The target was a Streptomyces protein of the peptidase inhibitor family I36, and the sequence used may represent a single domain of it. The binding site was a patch made mostly of loops, with a few strand residues alongside.

Target sequence: MNTHKRIALGFASLALAGGGLGGGVAVAADDGEATTQSRQAGLTTMQSAELQRQVDAVIAESGGRQVAANIVDLGHGASVRLVVPGEKYVRDLATTRGPVTAPIQAVCPNKDFCAYQGTNYTGHEQRFGECYKQDLKGSGWSGSGSWYNNQSQWYMRAEMYGKAGNRVYQDDGPGSHDQNANWRPVWSIKPC

Starting binder, a 64-residue minibinder: MYLIVKMEIHSDNEEDKKEFDEAYKRLRKAHGDIVSENRLEIFRDMAKHFKKKGNTVTLEVEEV

This is the structural model for those sequences.
Amino acid sequence: MNTHKRIALGFASLALAGGGLGGGVAVAADDGEATTQSRQAGLTTMQSAELQRQVDAVIAESGGRQVAANIVDLGHGASVRLVVPGEKYVRDLATTRGPVTAPIQAVCPNKDFCAYQGTNYTGHEQRFGECYKQDLKGSGWSGSGSWYNNQSQWYMRAEMYGKAGNRVYQDDGPGSHDQNANWRPVWSIKPC
Amino acid sequence: MYLIVKMEIHSDNEEDKKEFDEAYKRLRKAHGDIVSENRLEIFRDMAKHFKKKGNTVTLEVEEV
Repeated sequence: MNTHKRIALGFASLALAGGGLGGGVAVAADDGEATTQSRQAGLTTMQSAELQRQVDAVIAESGGRQVAANIVDLGHGASVRLVVPGEKYVRDLATTRGPVTAPIQAVCPNKDFCAYQGTNYTGHEQRFGECYKQDLKGSGWSGSGSWYNNQSQWYMRAEMYGKAGNRVYQDDGPGSHDQNANWRPVWSIKPC
Repeated sequence: MYLIVKMEIHSDNEEDKKEFDEAYKRLRKAHGDIVSENRLEIFRDMAKHFKKKGNTVTLEVEEV
């Protein structure tokens, strides 16, 4: 199924899950850029290799685009941000040189809703930057986790949906959060 | 910096009063009576919304 020019074919052949982006105007992180970023951020070779395998799995599932060593862009303002193997908290690999110890507000940026696979804002993060419903991507949403509503408009209450499209939870809007949430019934989130 | 924020609506529109009261209850639950400065914008945004619908909304802010 190679329907596009070399640009689409090159990317699609790597992802296998139809991972090529249309149009060719979108720019993914270069393999060399991701490797360089990982090394500059203090990852070992083994950590970098495992991180890339995890990124590749997210791309295969979602069709998203790698935009940093640990970030897959899902479109519609959403992204998956992976924790470095062996670390607890997601960090910005472009600007940090080592593990982050306990940031809560600094990790979930203003205007976003953030979901975390682990409790107390640990583990892989899925961010929602626009009012657009997204499935939770990757394995790891089957147990206890956490979320933070850092959105900026008073009416933006996140809604969580089960596999059948049924709403299983609605938060209290901006400022609300849960350090010990149950992800087991949740398949997707609409942040507002 | 932390702030004490109080907000009230004065309206003849019962639907607007109900919507305001329910939303304010949620914001108060999420933030308590004392909010950080960077969260004040949420309360201002809500006040602006209800004012634009034709209501009187008072927003009192006091530094702690």

Every structure and binding outcome described here was computed, and none was measured.

The starting binder met the target with two helices. Its Ala23, Ile42, Asp45, Met46, His49 and Phe50 gathered around the target's Trp154. On the first helix, Arg26 lay against the target's Arg157 and Asp172, and Lys29 formed a salt bridge with that aspartate. On the second, Arg39 hydrogen-bonded to the target's Asn150 and the backbone of Gln151. A script chose the mutations and applied each to the working design, meaning the best one found up to that point.

The first candidate had tyrosine in place of Phe50, a second-helix residue resting against the target's Trp154. Predicted binding was essentially unchanged, and phenylalanine stayed. The tyrosine ring met the same tryptophan, and its added hydroxyl apparently found nothing useful to do.

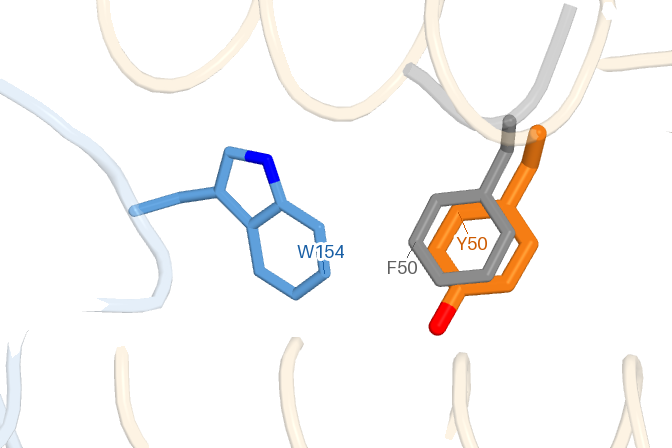
Tyrosine (orange) in place of the binder's Phe50 (gray), with the target's Trp154 in blue. Throughout, dashed lines are the polar contacts of just the one model drawn; a bond that most other predictions lack is treated as absent in the text.

Next came proline in place of Met46, another second-helix neighbor of the target's Trp154. The result was a large predicted loss, and the mutation was dropped. This candidate could not be placed reliably on the target, so its contacts are unknown. Proline lacks the backbone hydrogen that helical bonding needs, and it probably distorted a helix that carried much of the interface.

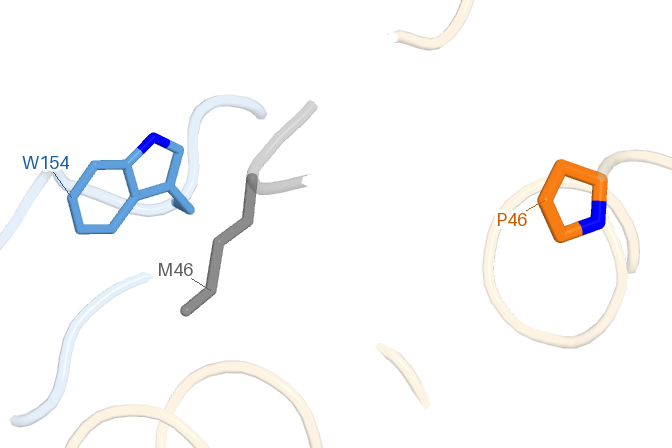
Proline in place of Met46, overlaid on the working design's pose beside the target's Trp154.

On the first helix, phenylalanine was tried in place of His31, which only grazed the target's Pro174 and Gly175. Predicted binding was stronger, and this became the working design. The new ring settled against both residues, plausibly because a nonpolar side chain suits a proline ring and the open surface at a glycine. Elsewhere, the binder's Asp45 gained a hydrogen bond to the target's Gln153, while Arg39 lost its bond to the target's Gln151 backbone.

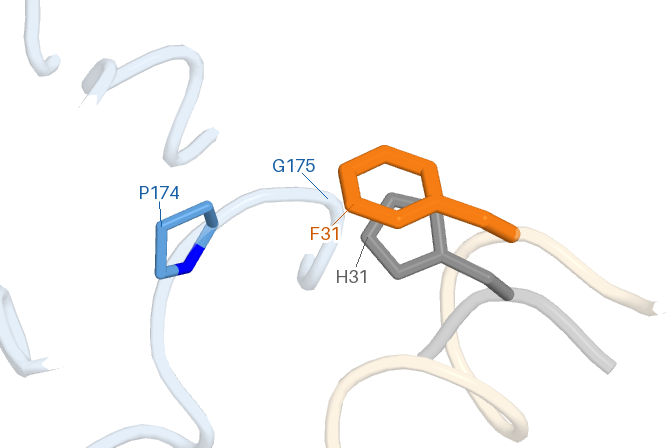
Phenylalanine in place of His31, with the target's Pro174 and Gly175.

The following candidate put tyrosine in place of Asn38, a second-helix residue with no lasting contact with the target. The change was computed to be about neutral and was not kept. Tyrosine found no stable partner either, and the binder's Asp45 stopped packing against the target's Gln153.

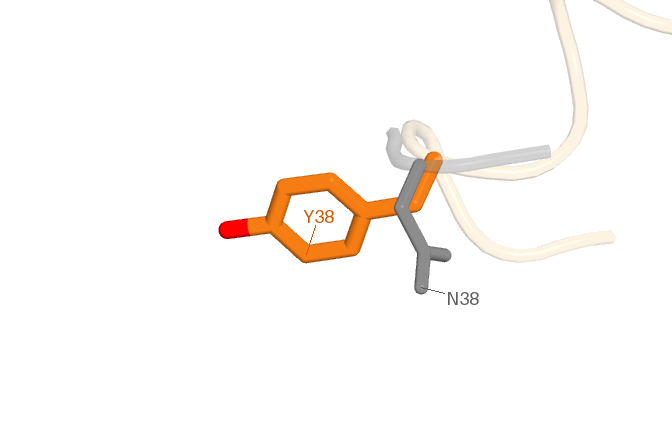
Tyrosine in place of Asn38, with no target residue near enough to be drawn.

Phenylalanine then went in place of Leu27, which sat on the first helix and lightly brushed the target's Trp154 and Pro174. Predicted binding weakened, so leucine remained. The ring did pack against both residues, and other contacts appeared, including hydrogen bonds from the binder's Arg26 and Arg39 to the target's Asp172 backbone and Tyr148, respectively. However, the binder's Asp45 lost its hydrogen bond to the target's Gln153. The bulkier side chain may have shifted the fit at a cost the added contacts did not repay.

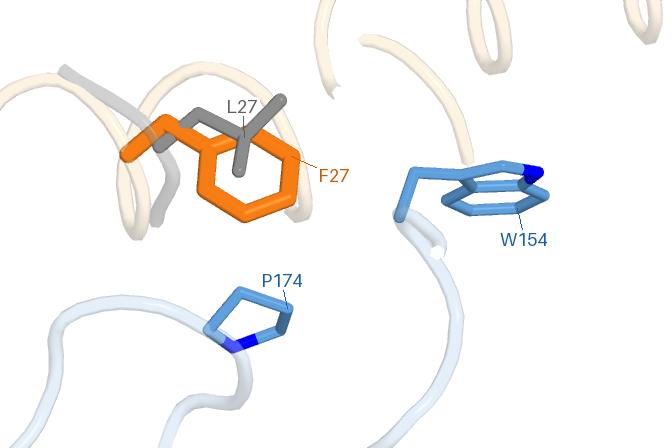
Phenylalanine in place of Leu27, with the target's Trp154 and Pro174.

Another candidate carried leucine in place of Phe43, a second-helix residue that made no consistent contact with the target. It brought a predicted gain and was carried forward. The leucine did not engage the target itself, but the binder's Leu27 now packed against the target's Trp154 and Pro174. The binder's Arg39 also moved its hydrogen bond from the target's Asn150 to Tyr148, and Asp45 gave up its packing against the target's Gln153. The effect was presumably indirect, with a smaller side chain letting the helices settle differently.

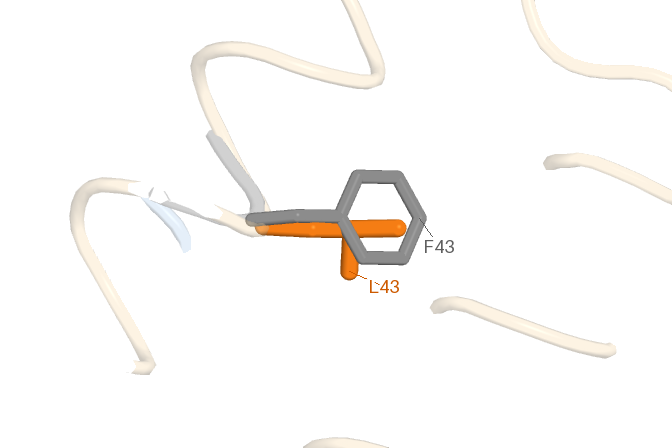
Leucine in place of Phe43, with no target residue close enough to show.

Histidine was then tried in place of Arg26, which lay against the target's Asp172 and Arg157, close to the latter's like charge. This was computed to be strongly unfavorable, and arginine was retained. Histidine packed against both residues and hydrogen-bonded to them, so the local contacts do not readily explain the result. Giving up a positive charge beside the aspartate may have mattered. The binder also lost Leu27's packing against the target's Pro174 and Asp45's bond to the target's Gln153.

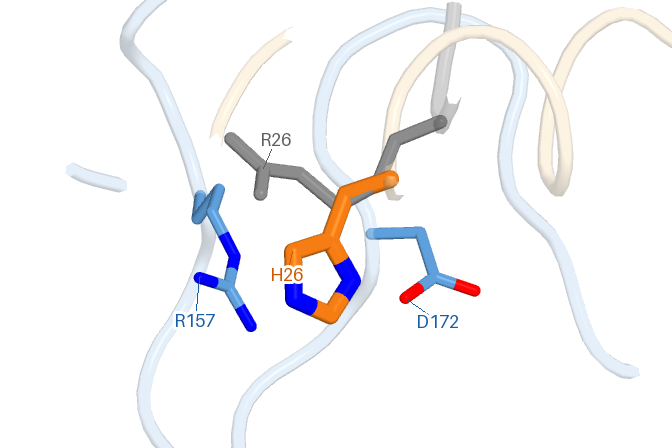
Histidine in place of Arg26, with the target's Arg157 and Asp172.

Tyrosine in place of Asn38 came up again, this time with the asparagine just reaching the target's Asn110. The outcome was a predicted gain, and the mutation joined the working design. The tyrosine lay against the target's Asn110 and Ser152 and hydrogen-bonded to the backbone of Lys111, Asn150, Gln151 and Ser152. The binder's Ile42 meanwhile traded contact with the target's Pro174 for Gln153. Only Leu43 distinguished this candidate from the earlier, neutral tyrosine one, which suggests that it had repositioned residue 38 within reach of these loops. A mutation's value can depend on what came before it.

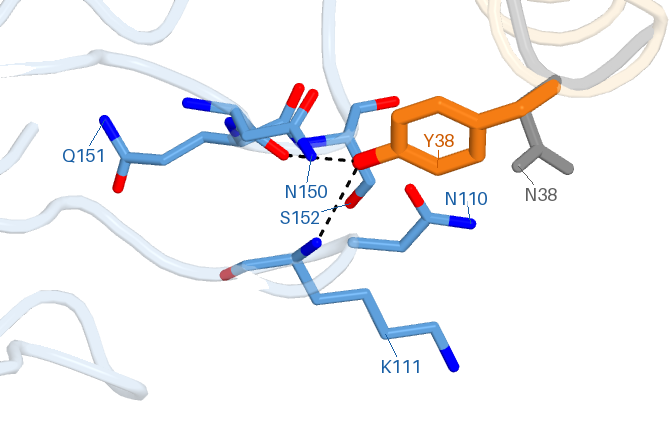
Tyrosine in place of Asn38, with the target's Asn110, Lys111, Asn150, Gln151 and Ser152.

One position along, valine went in place of Arg39, the hydrogen-bond partner of the target's Tyr148. Predicted binding was much weaker, and the working design stood. Valine made no sustained contact, probably being too short to span the gap, and its side chain cannot hydrogen-bond. The binder's Leu27 also came away from the target's Trp154, and its Ile42 and Asp45 lost contacts with the target's Gln153.

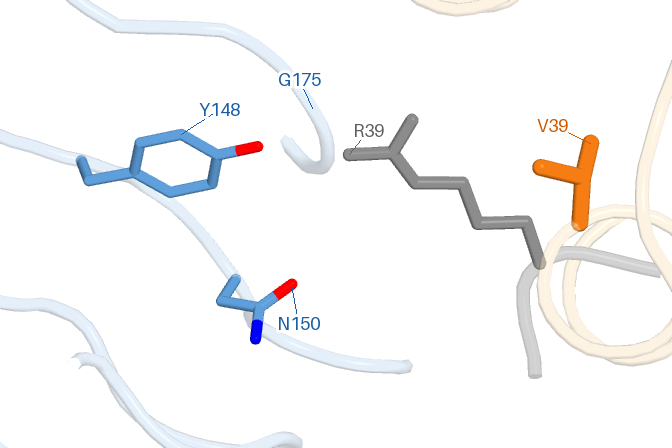
Valine in place of Arg39, with the target's Tyr148, Asn150 and Gly175.

The next mutation was aspartate in place of Tyr38, which rested on the target's Asn110 and Ser152 and bonded to the surrounding loop backbone. It gave a predicted loss and was set aside. Aspartate kept only a faint contact with Asn110. It was likely too short to reach the backbone groups, and it had no ring to pack with.

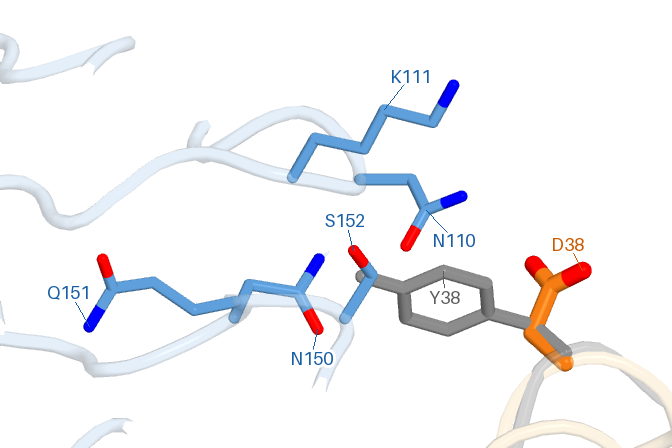
Aspartate in place of Tyr38, with the target's Asn110, Lys111 and Asn150 through Ser152.

Back on the first helix, a candidate had isoleucine in place of Arg26, the residue lying against the target's Arg157 and Asp172. A large predicted loss followed, and arginine stayed. Isoleucine touched only Asp172, and the binder's Ile42 slipped off the target's Gln153. Taken with the histidine result, this suggests that arginine's length and its charge near the aspartate outweighed any repulsion from Arg157.

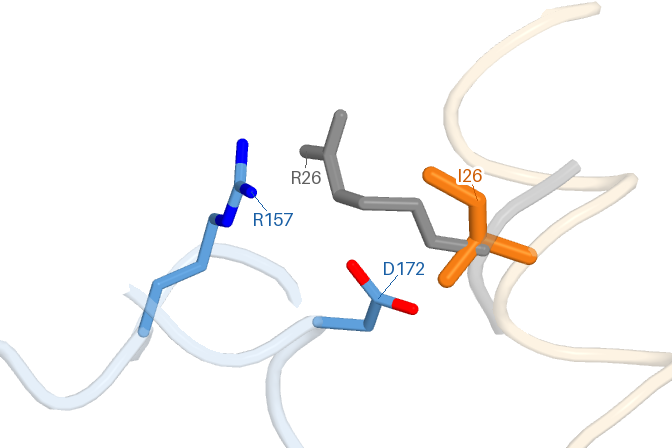
Isoleucine in place of Arg26, with the target's Arg157 and Asp172.

Glutamate was tried in place of Tyr38, whose contacts spanned the target loops bearing Asn110 and Ser152. The mutation was computed to be unfavorable and was discarded. Although longer than aspartate, glutamate also merely skimmed Asn110. A carboxylate cannot donate a hydrogen bond as a hydroxyl can, which may make it a poor match for this stretch of backbone.

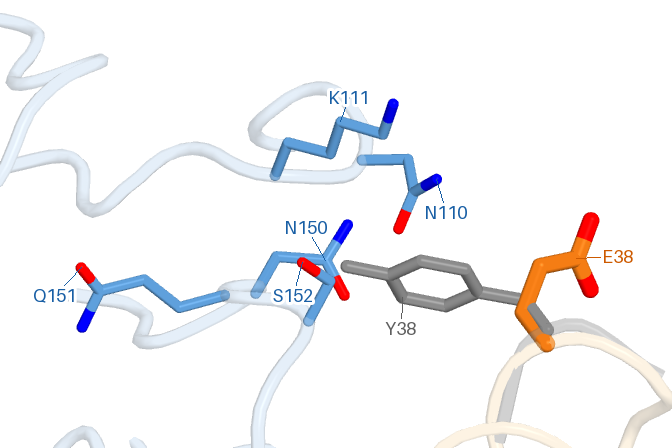
Glutamate in place of Tyr38, with the target's Asn110, Lys111 and Asn150 through Ser152.

Another candidate put serine in place of Tyr38, changing the same link to the target's Asn110, Ser152 and nearby backbone. Predicted binding was weaker, so tyrosine was kept. Serine scarcely reached Asn110 and made none of the backbone bonds. A hydroxyl was apparently of little use without a long, rigid ring to deliver it.

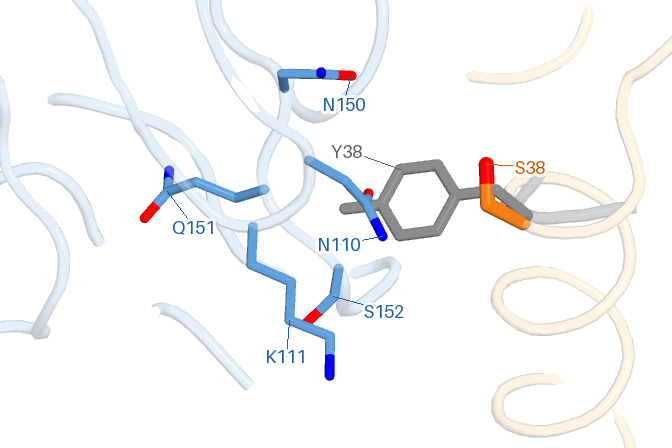
Serine in place of Tyr38, with the target's Asn110, Lys111 and Asn150 through Ser152.

Glycine then went in place of Lys29, which by now had only a glancing contact with the target's Asp172. Predicted binding held about level, and the working design was left alone. Glycine made no lasting contact, and the rest of the interface was undisturbed. Despite its salt bridge in the starting design, the lysine seemed to contribute little at this stage.

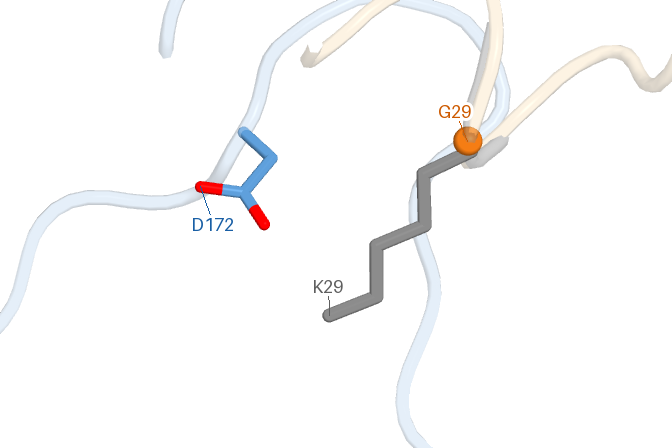
Glycine in place of Lys29, with the target's Asp172.

Tryptophan was tried in place of Tyr38, the residue packed against the target's Asn110 and Ser152 and bonded to the loop backbone. This produced a predicted loss and was not adopted. The larger ring lay against the target's Asn110, Lys111 and Ser152 and hydrogen-bonded to Asn150, but it did not reproduce tyrosine's backbone bonds. Across the variants at this position, the likeliest reading is that the loops favored a ring and a well-placed hydroxyl together.

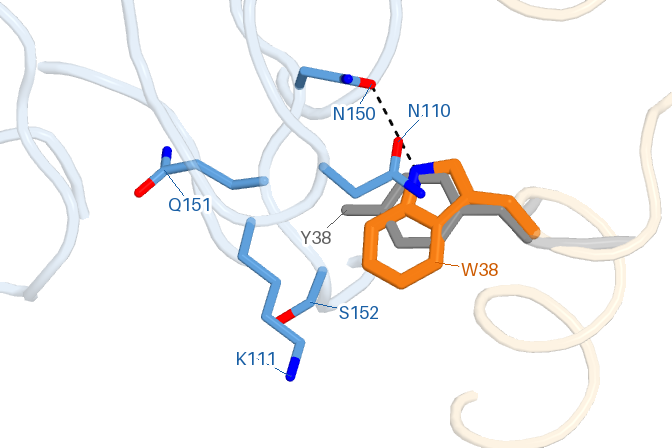
Tryptophan in place of Tyr38, with the target's Asn110, Lys111 and Asn150 through Ser152.

The best design overall carried phenylalanine in place of His31, tyrosine in place of Asn38 and leucine in place of Phe43. Its predicted binding was much stronger than the starting binder's, and its interface was modelled with confidence.

Final sequence: MYLIVKMEIHSDNEEDKKEFDEAYKRLRKAFGDIVSEYRLEILRDMAKHFKKKGNTVTLEVEEV

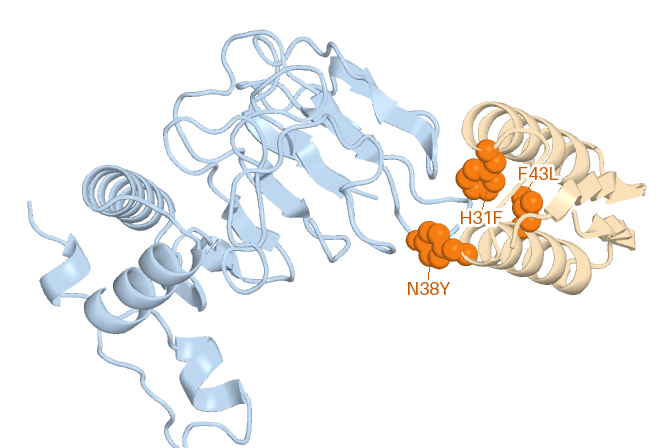
The final complex, with the target in pale blue, the binder in pale orange and the mutated side chains as orange spheres.

For this target, the predictions favor a binder that surrounds the target's Trp154 with largely nonpolar surface, supplied here by Ala23, Leu27, Ile42, Met46 and Phe50 along with Glu19 and His49. They favor a nonpolar ring at binder position 31, over the target's Pro174 and Gly175. At binder position 38 they favor tyrosine, bonding to the backbone of the target's loops, with leucine at 43 as its apparent enabler. The preferred polar contacts come from arginine at 26, beside the target's Asp172, and arginine at 39, reaching the target's Tyr148. The bond from the binder's Asp45 to the target's Gln153 may also help, though it was never tested alone.

The predictions tolerate glycine at binder position 29 and tyrosine at 50. They argue against proline in the helix at 46, the extra bulk of phenylalanine at 27, shorter replacements for either arginine, and acidic, small or oversized side chains at 38.